# Antibody substitutions against glycerol-3-phosphate dehydrogenase

The target is bacterial glycerol-3-phosphate dehydrogenase: MHVARIEHLLGRYGSMTSELLAIIKADSTMAEPLPGADDYLRAEVVYATTHEGALHVNDVLTRSTRISIESWDRGVAAAPVVAELMAPILGWSKAEQDAEAKQYLARVEAERLSQEQPDDASADAVRLGLDNAPKAP

The starting antibody Fv, with its heavy chain (HC) and light chain (LC) each numbered sequentially: VH: QVQLQQSGPRLVRPSQTLSLTCAISGDSVSSTGYGWNWIRQSPSRGLEWLGYTYYKSRWNNDYAVSVKSRITVNPDTSRNQFTLQLNSVTPEDTALYYCARARGRGGLNYWGQGTLVTVSS VL: QSALTQPASVSGSPGQSITISCTGTSSSDIRYNPVSWYQQHPDKAPKVLLYYGIPDDSGVSSRFSGSKSGNTASLTISGLQAEDQADYHCSSYTSSNGVVFGGGTKLTVL

All structures and binding outcomes here are computed predictions, and none has been measured in an experiment.

## HC Y34E and G35F

Changing HC Y to E at position 34 and G to F at position 35 gives what is expected to be a much weaker binder than the starting design. HC Y34 hydrogen-bonds to target E109 and rests against R112, while HC G35 grazes target W72. The variant cannot be placed reliably; repulsion from E109 and crowding near W72 are both plausible causes. The starting design remains the template, the best so far, on which variants are built.

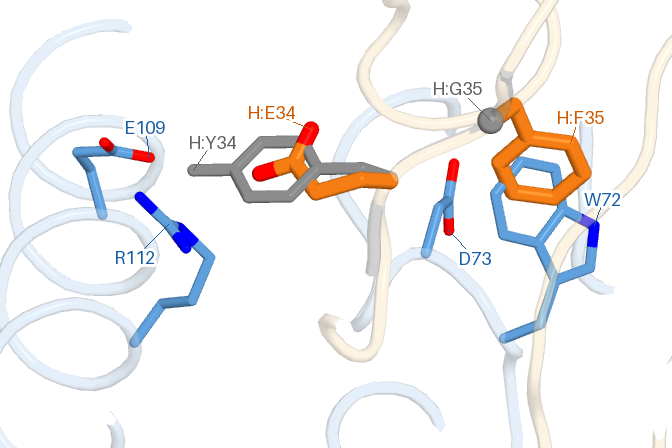
HC Y34E and G35F overlaid on the template pose near target W72, D73, E109 and R112, with old side chains gray, new ones orange and target residues blue. These views use one predicted model apiece and draw its polar contacts as dashes; some don't hold up in repeat predictions, and the text doesn't count them.

## HC S31R and LC Y52T

With HC S to R at position 31 and LC Y to T at position 52, a far weaker binder is expected. HC S31 hydrogen-bonds to target R112 and E116, and LC Y52 covers target A77 and P80. No dependable pose emerges. Arginine may repel R112, and threonine may be too short to cover the nonpolar patch.

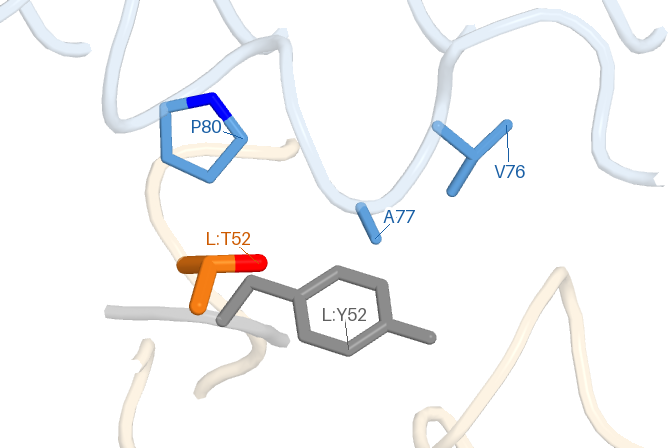
LC Y52T overlaid on the template pose near target V76, A77 and P80.

## HC Y34R and LC I54D

The variant combining HC Y to R at position 34 with LC I to D at position 54 is expected to be a much weaker binder. Its placement is uncertain. Arginine would bring positive charge toward target R112. LC I54 lies against target D98, A101 and K102, where aspartate would trade nonpolar contact for possible repulsion from D98.

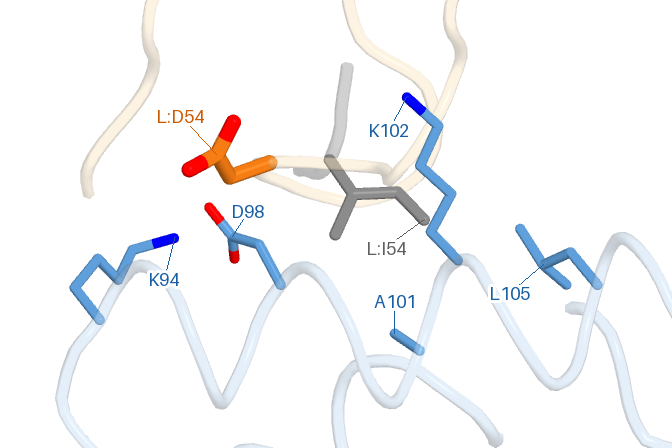
LC I54D overlaid on the template pose near target D98, A101 and K102.

## HC Y54W and LC Y32F

HC Y to W at position 54, together with LC Y to F at position 32, is expected to make a stronger binder. HC W54 meets target W72 as the tyrosine does. LC F32 keeps contact with target T29 and E32 and adds R42, although LC D57 loses its salt bridge to target K102. Improved ring packing may explain the gain, but neither substitution is isolated. Both enter the template.

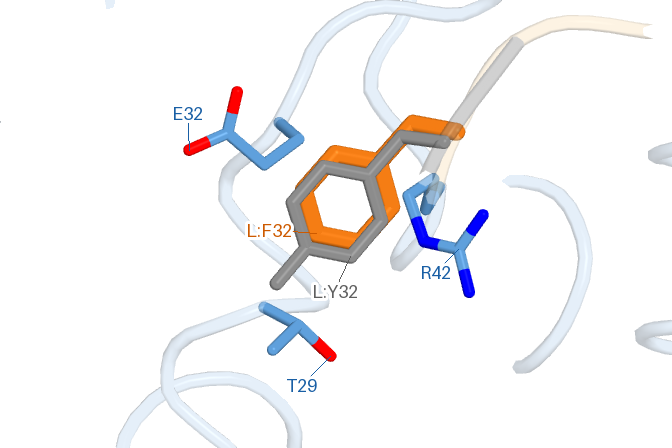
LC Y32F beside target T29, E32 and R42.

## HC Y34F and LC F32Y

Substituting HC Y to F at position 34 and LC F to Y at position 32 yields a much weaker predicted binder. In the template, HC Y34 hydrogen-bonds to target E109 and R112, and phenylalanine lacks its hydroxyl. The variant has no trustworthy pose. Since the starting design accommodates LC Y32, suspicion falls on the missing HC hydroxyl, though the effects are not separated.

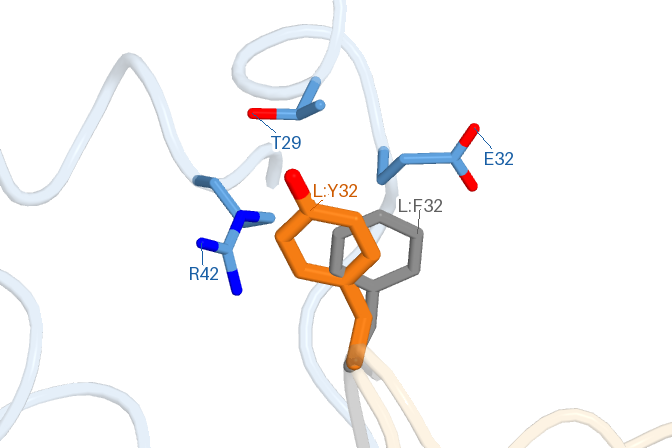
LC F32Y overlaid on the template pose near target T29, E32 and R42.

## HC Y34S and W54Y

After HC Y to S at position 34 and W to Y at position 54, the design is expected to be a far weaker binder. HC S34 still hydrogen-bonds to target R112 but loses the packing against it and the bond to E109. HC Y54 stays on target W72, and HC R101 gains a salt bridge to target E109. A small polar side chain seems a poor stand-in for a tyrosine ring.

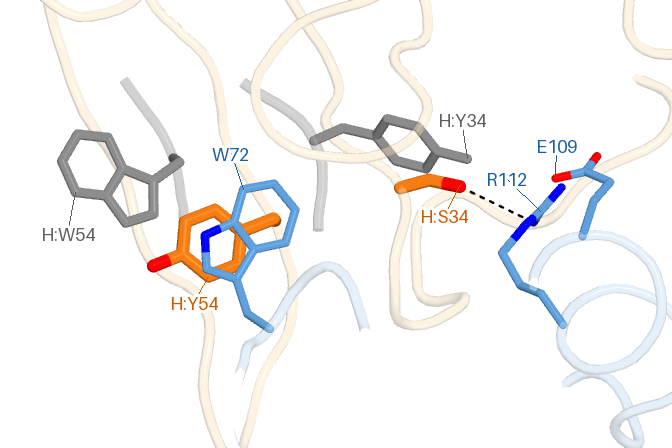
HC Y34S and W54Y with target W72, E109 and R112.

## HC D27N

On its own, HC D to N at position 27 is expected to give a weaker binder. Asparagine replaces a like-charge approach to target E116 with a hydrogen bond, but forfeits the salt bridge to R112. Nearby, HC S31 loses its hydrogen bond to R112, and the HC G33 backbone switches from target W72 to R112. The salt bridge may help position this loop.

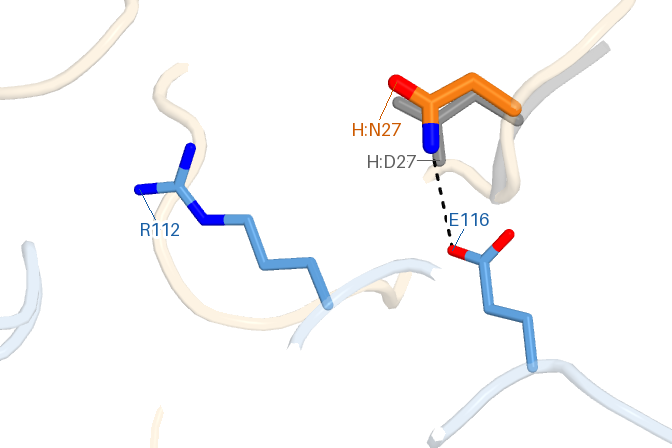
HC D27N beside target R112 and E116.

## HC T32N and G35F

Pairing HC T to N at position 32 with G to F at position 35 produces a much weaker expected binder. HC T32 hydrogen-bonds to target R74 in the template, whereas the variant's contacts cannot be established. Asparagine may disturb that bond, or phenylalanine may lack room beside target W72.

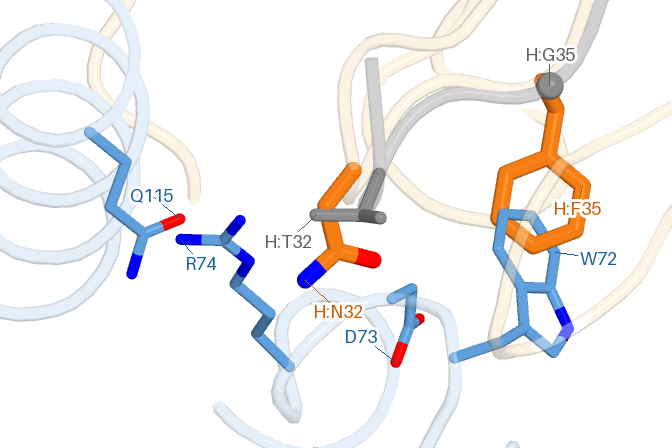
HC T32N and G35F overlaid on the template pose near target W72, D73, R74 and Q115.

## HC G104W

For HC G to W at position 104, the expectation is a far weaker binder. HC G104 only brushes target W72, D73 and V76, yet enlarging it leaves no credible pose. The light contact may reflect a tight space or a loop shape that needs glycine.

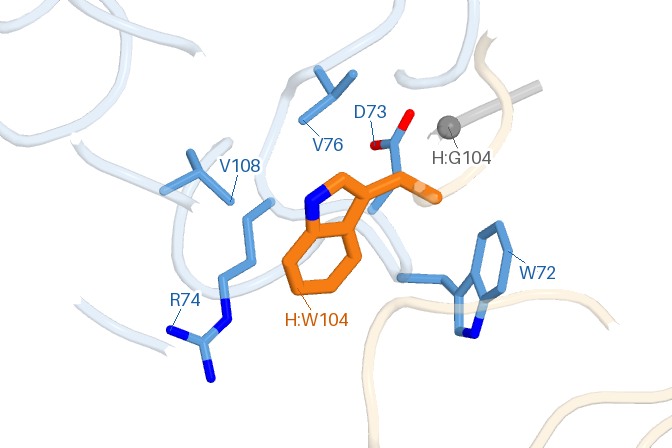
HC G104W with target W72, D73, R74, V76 and V108.

## HC G35N

HC G to N at position 35 is expected to make a much weaker binder. The glycine sits at the edge of target W72, and the variant finds no reliable placement. Even a modest polar side chain is costly here, suggesting a limit set by space or backbone geometry.

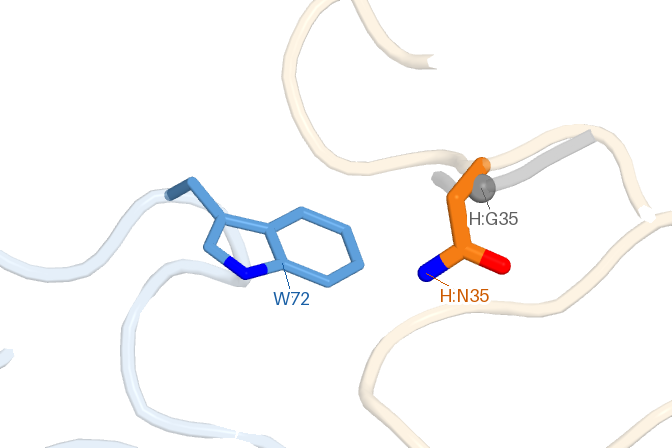
HC G35N overlaid on the template pose near target W72.

## HC W54Y and R103L

With HC W to Y at position 54 and R to L at position 103, the variant is expected to be a stronger binder. HC Y54 maintains contact with target W72. Leucine keeps the arginine's contact with target V76 and also reaches L105, a plausible match of nonpolar surfaces. HC R105 meanwhile gains hydrogen bonds to target S71 and the G36 backbone, and a salt bridge to D73. Both substitutions pass into the template, their separate contributions unknown.

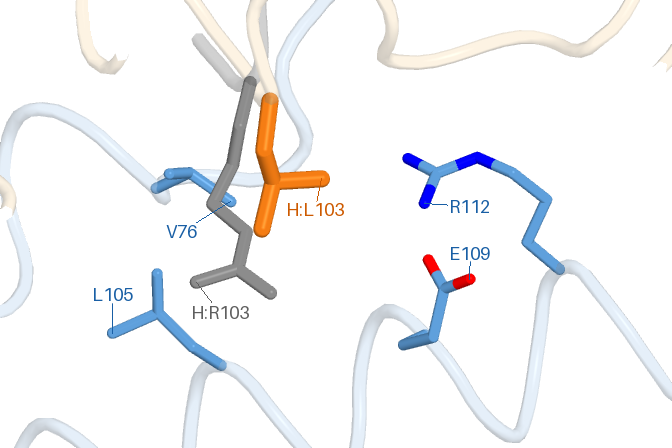
HC R103L among target V76, L105, E109 and R112.

## HC G33N and G35E

Introducing HC G to N at position 33 and G to E at position 35 leaves a far weaker predicted binder. Where the glycines make only glancing contact, HC N33 hydrogen-bonds to target R74 and leans on R112, and HC E35 presses against target W72. However, HC Y52 leaves W72, HC K56 shifts its hydrogen bond from the backbone of target I69 to that of S71, and HC R105 loses its bond to target G36. The new contacts appear to displace better ones.

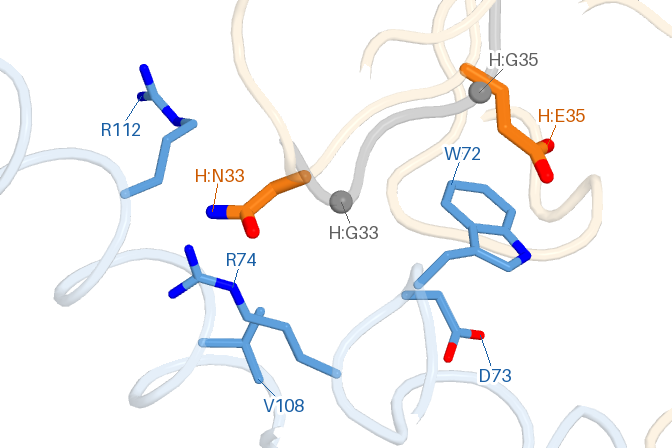
HC G33N and G35E with target W72, D73, R74 and R112.

## HC G104L

The variant with HC G to L at position 104 is expected to be a much weaker binder. Like tryptophan, leucine gives no dependable pose beside target W72, D73 and V76. That aromatic and aliphatic side chains fare alike points to bulk or lost flexibility.

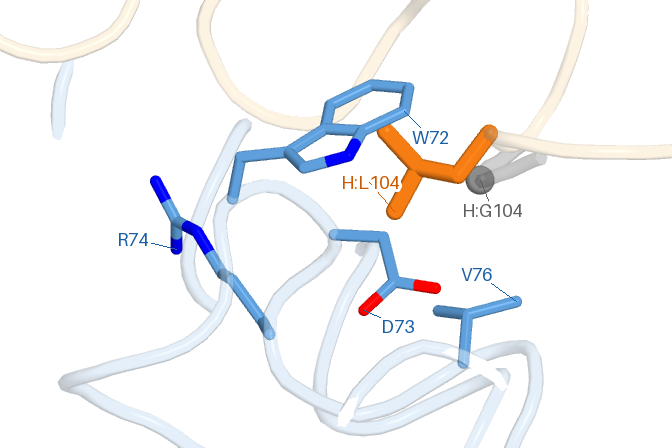
HC G104L with target W72, D73, R74 and V76.

## HC G33E and LC Y51F

From HC G to E at position 33 and LC Y to F at position 51, a weaker binder is expected. HC E33 forms a salt bridge to target R74 and touches R112, while LC F51 retains contact with target L105. Yet HC T32 loses its hydrogen bond to R74, and HC R105 lets go of target G36. These losses may outweigh the new charge pair.

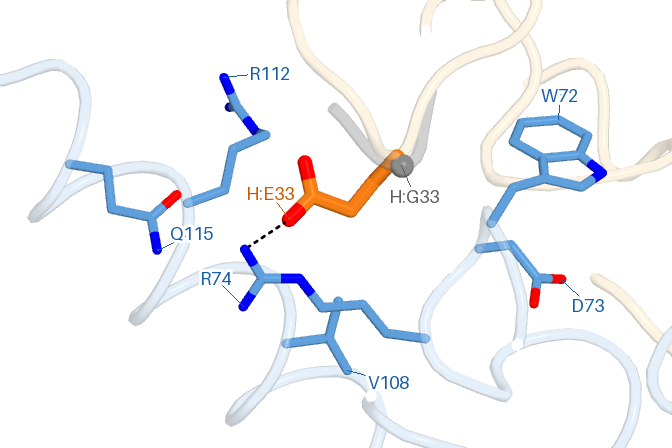
HC G33E near target W72, R74, R112 and Q115.

## LC D56E and Y93F

LC D to E at position 56 and Y to F at position 93 are expected to give a binder of about equal strength. Neither acid contacts the target consistently, and either ring merely skims target G36, which may explain the tolerance. HC R105 loses contacts with target S71 and A77 at no evident cost. The template is unchanged.

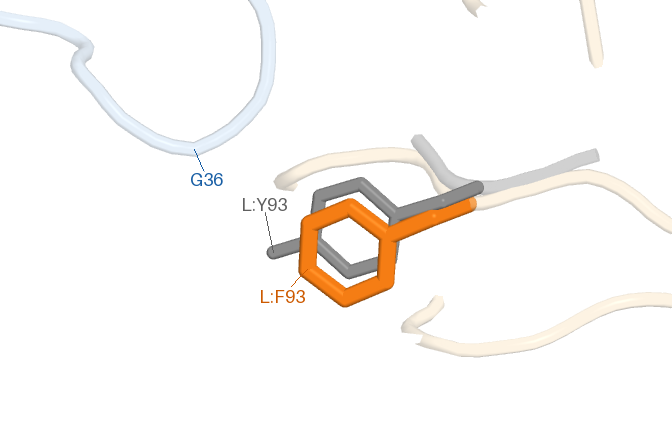
LC Y93F beside target G36.

## HC S31V

Substituting HC S to V at position 31 is expected to produce a stronger binder. In the current template, serine rests on target R112 without its original hydrogen bonds. Valine contacts both R112 and E116, probably using the nonpolar stems of these charged side chains. HC T32 also gains a hydrogen bond to target Q115, and LC Y51 reaches target V76. The substitution is kept.

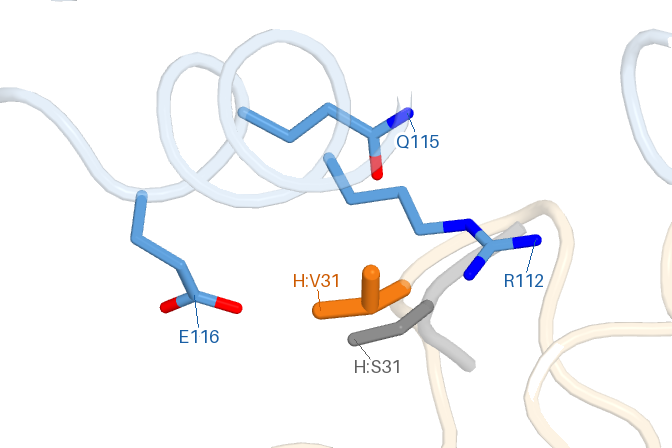
HC S31V beside target R112, Q115 and E116.

## HC S31V, HC R103L and LC Y32F together

The best design overall carries these three substitutions and is expected to be a much stronger binder than the start, with a confidently modelled interface.

Its sequence: VH: QVQLQQSGPRLVRPSQTLSLTCAISGDSVSVTGYGWNWIRQSPSRGLEWLGYTYYKSRWNNDYAVSVKSRITVNPDTSRNQFTLQLNSVTPEDTALYYCARALGRGGLNYWGQGTLVTVSS VL: QSALTQPASVSGSPGQSITISCTGTSSSDIRFNPVSWYQQHPDKAPKVLLYYGIPDDSGVSSRFSGSKSGNTASLTISGLQAEDQADYHCSSYTSSNGVVFGGGTKLTVL

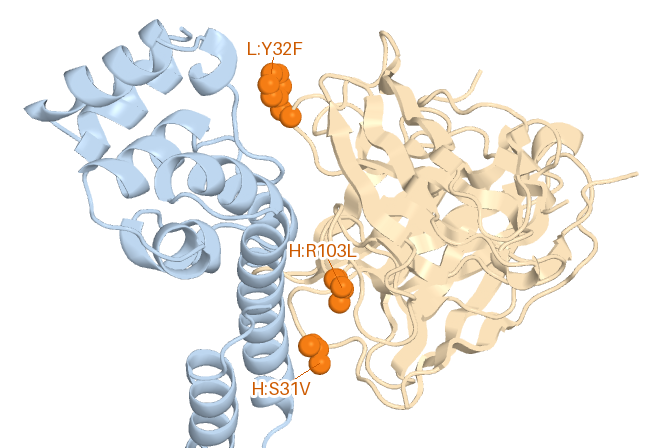
The final complex, with the target pale blue, the binder pale orange and side chains that differ from the start as orange spheres.

## What the target wants from a binder

Along the target helix bearing E109, R112 and E116, the predictions favor an acid at HC 27, valine at HC 31 and tyrosine at HC 34, apparently for both its ring and its hydroxyl. HC T32 supplies hydrogen bonds to target R74 and Q115. Target W72 is surrounded by HC Y52, an aromatic ring at HC 54, HC K56 and HC R105, which also pairs with target D73.

Elsewhere, nonpolar packing is favored: LC F32 against target T29, E32 and R42, and LC Y51, Y52 and I54 across target V76, P80, A101 and L105. Leucine suits HC 103, although its final modelled contact is a backbone hydrogen bond to target R112. Both it and LC F32 earn their place only in paired substitutions.

The predictions disfavor replacing HC Y34, neutralizing HC D27, or adding side chains at HC G35, G104 and probably G33. Near target W72, an apparent gap is better left unfilled.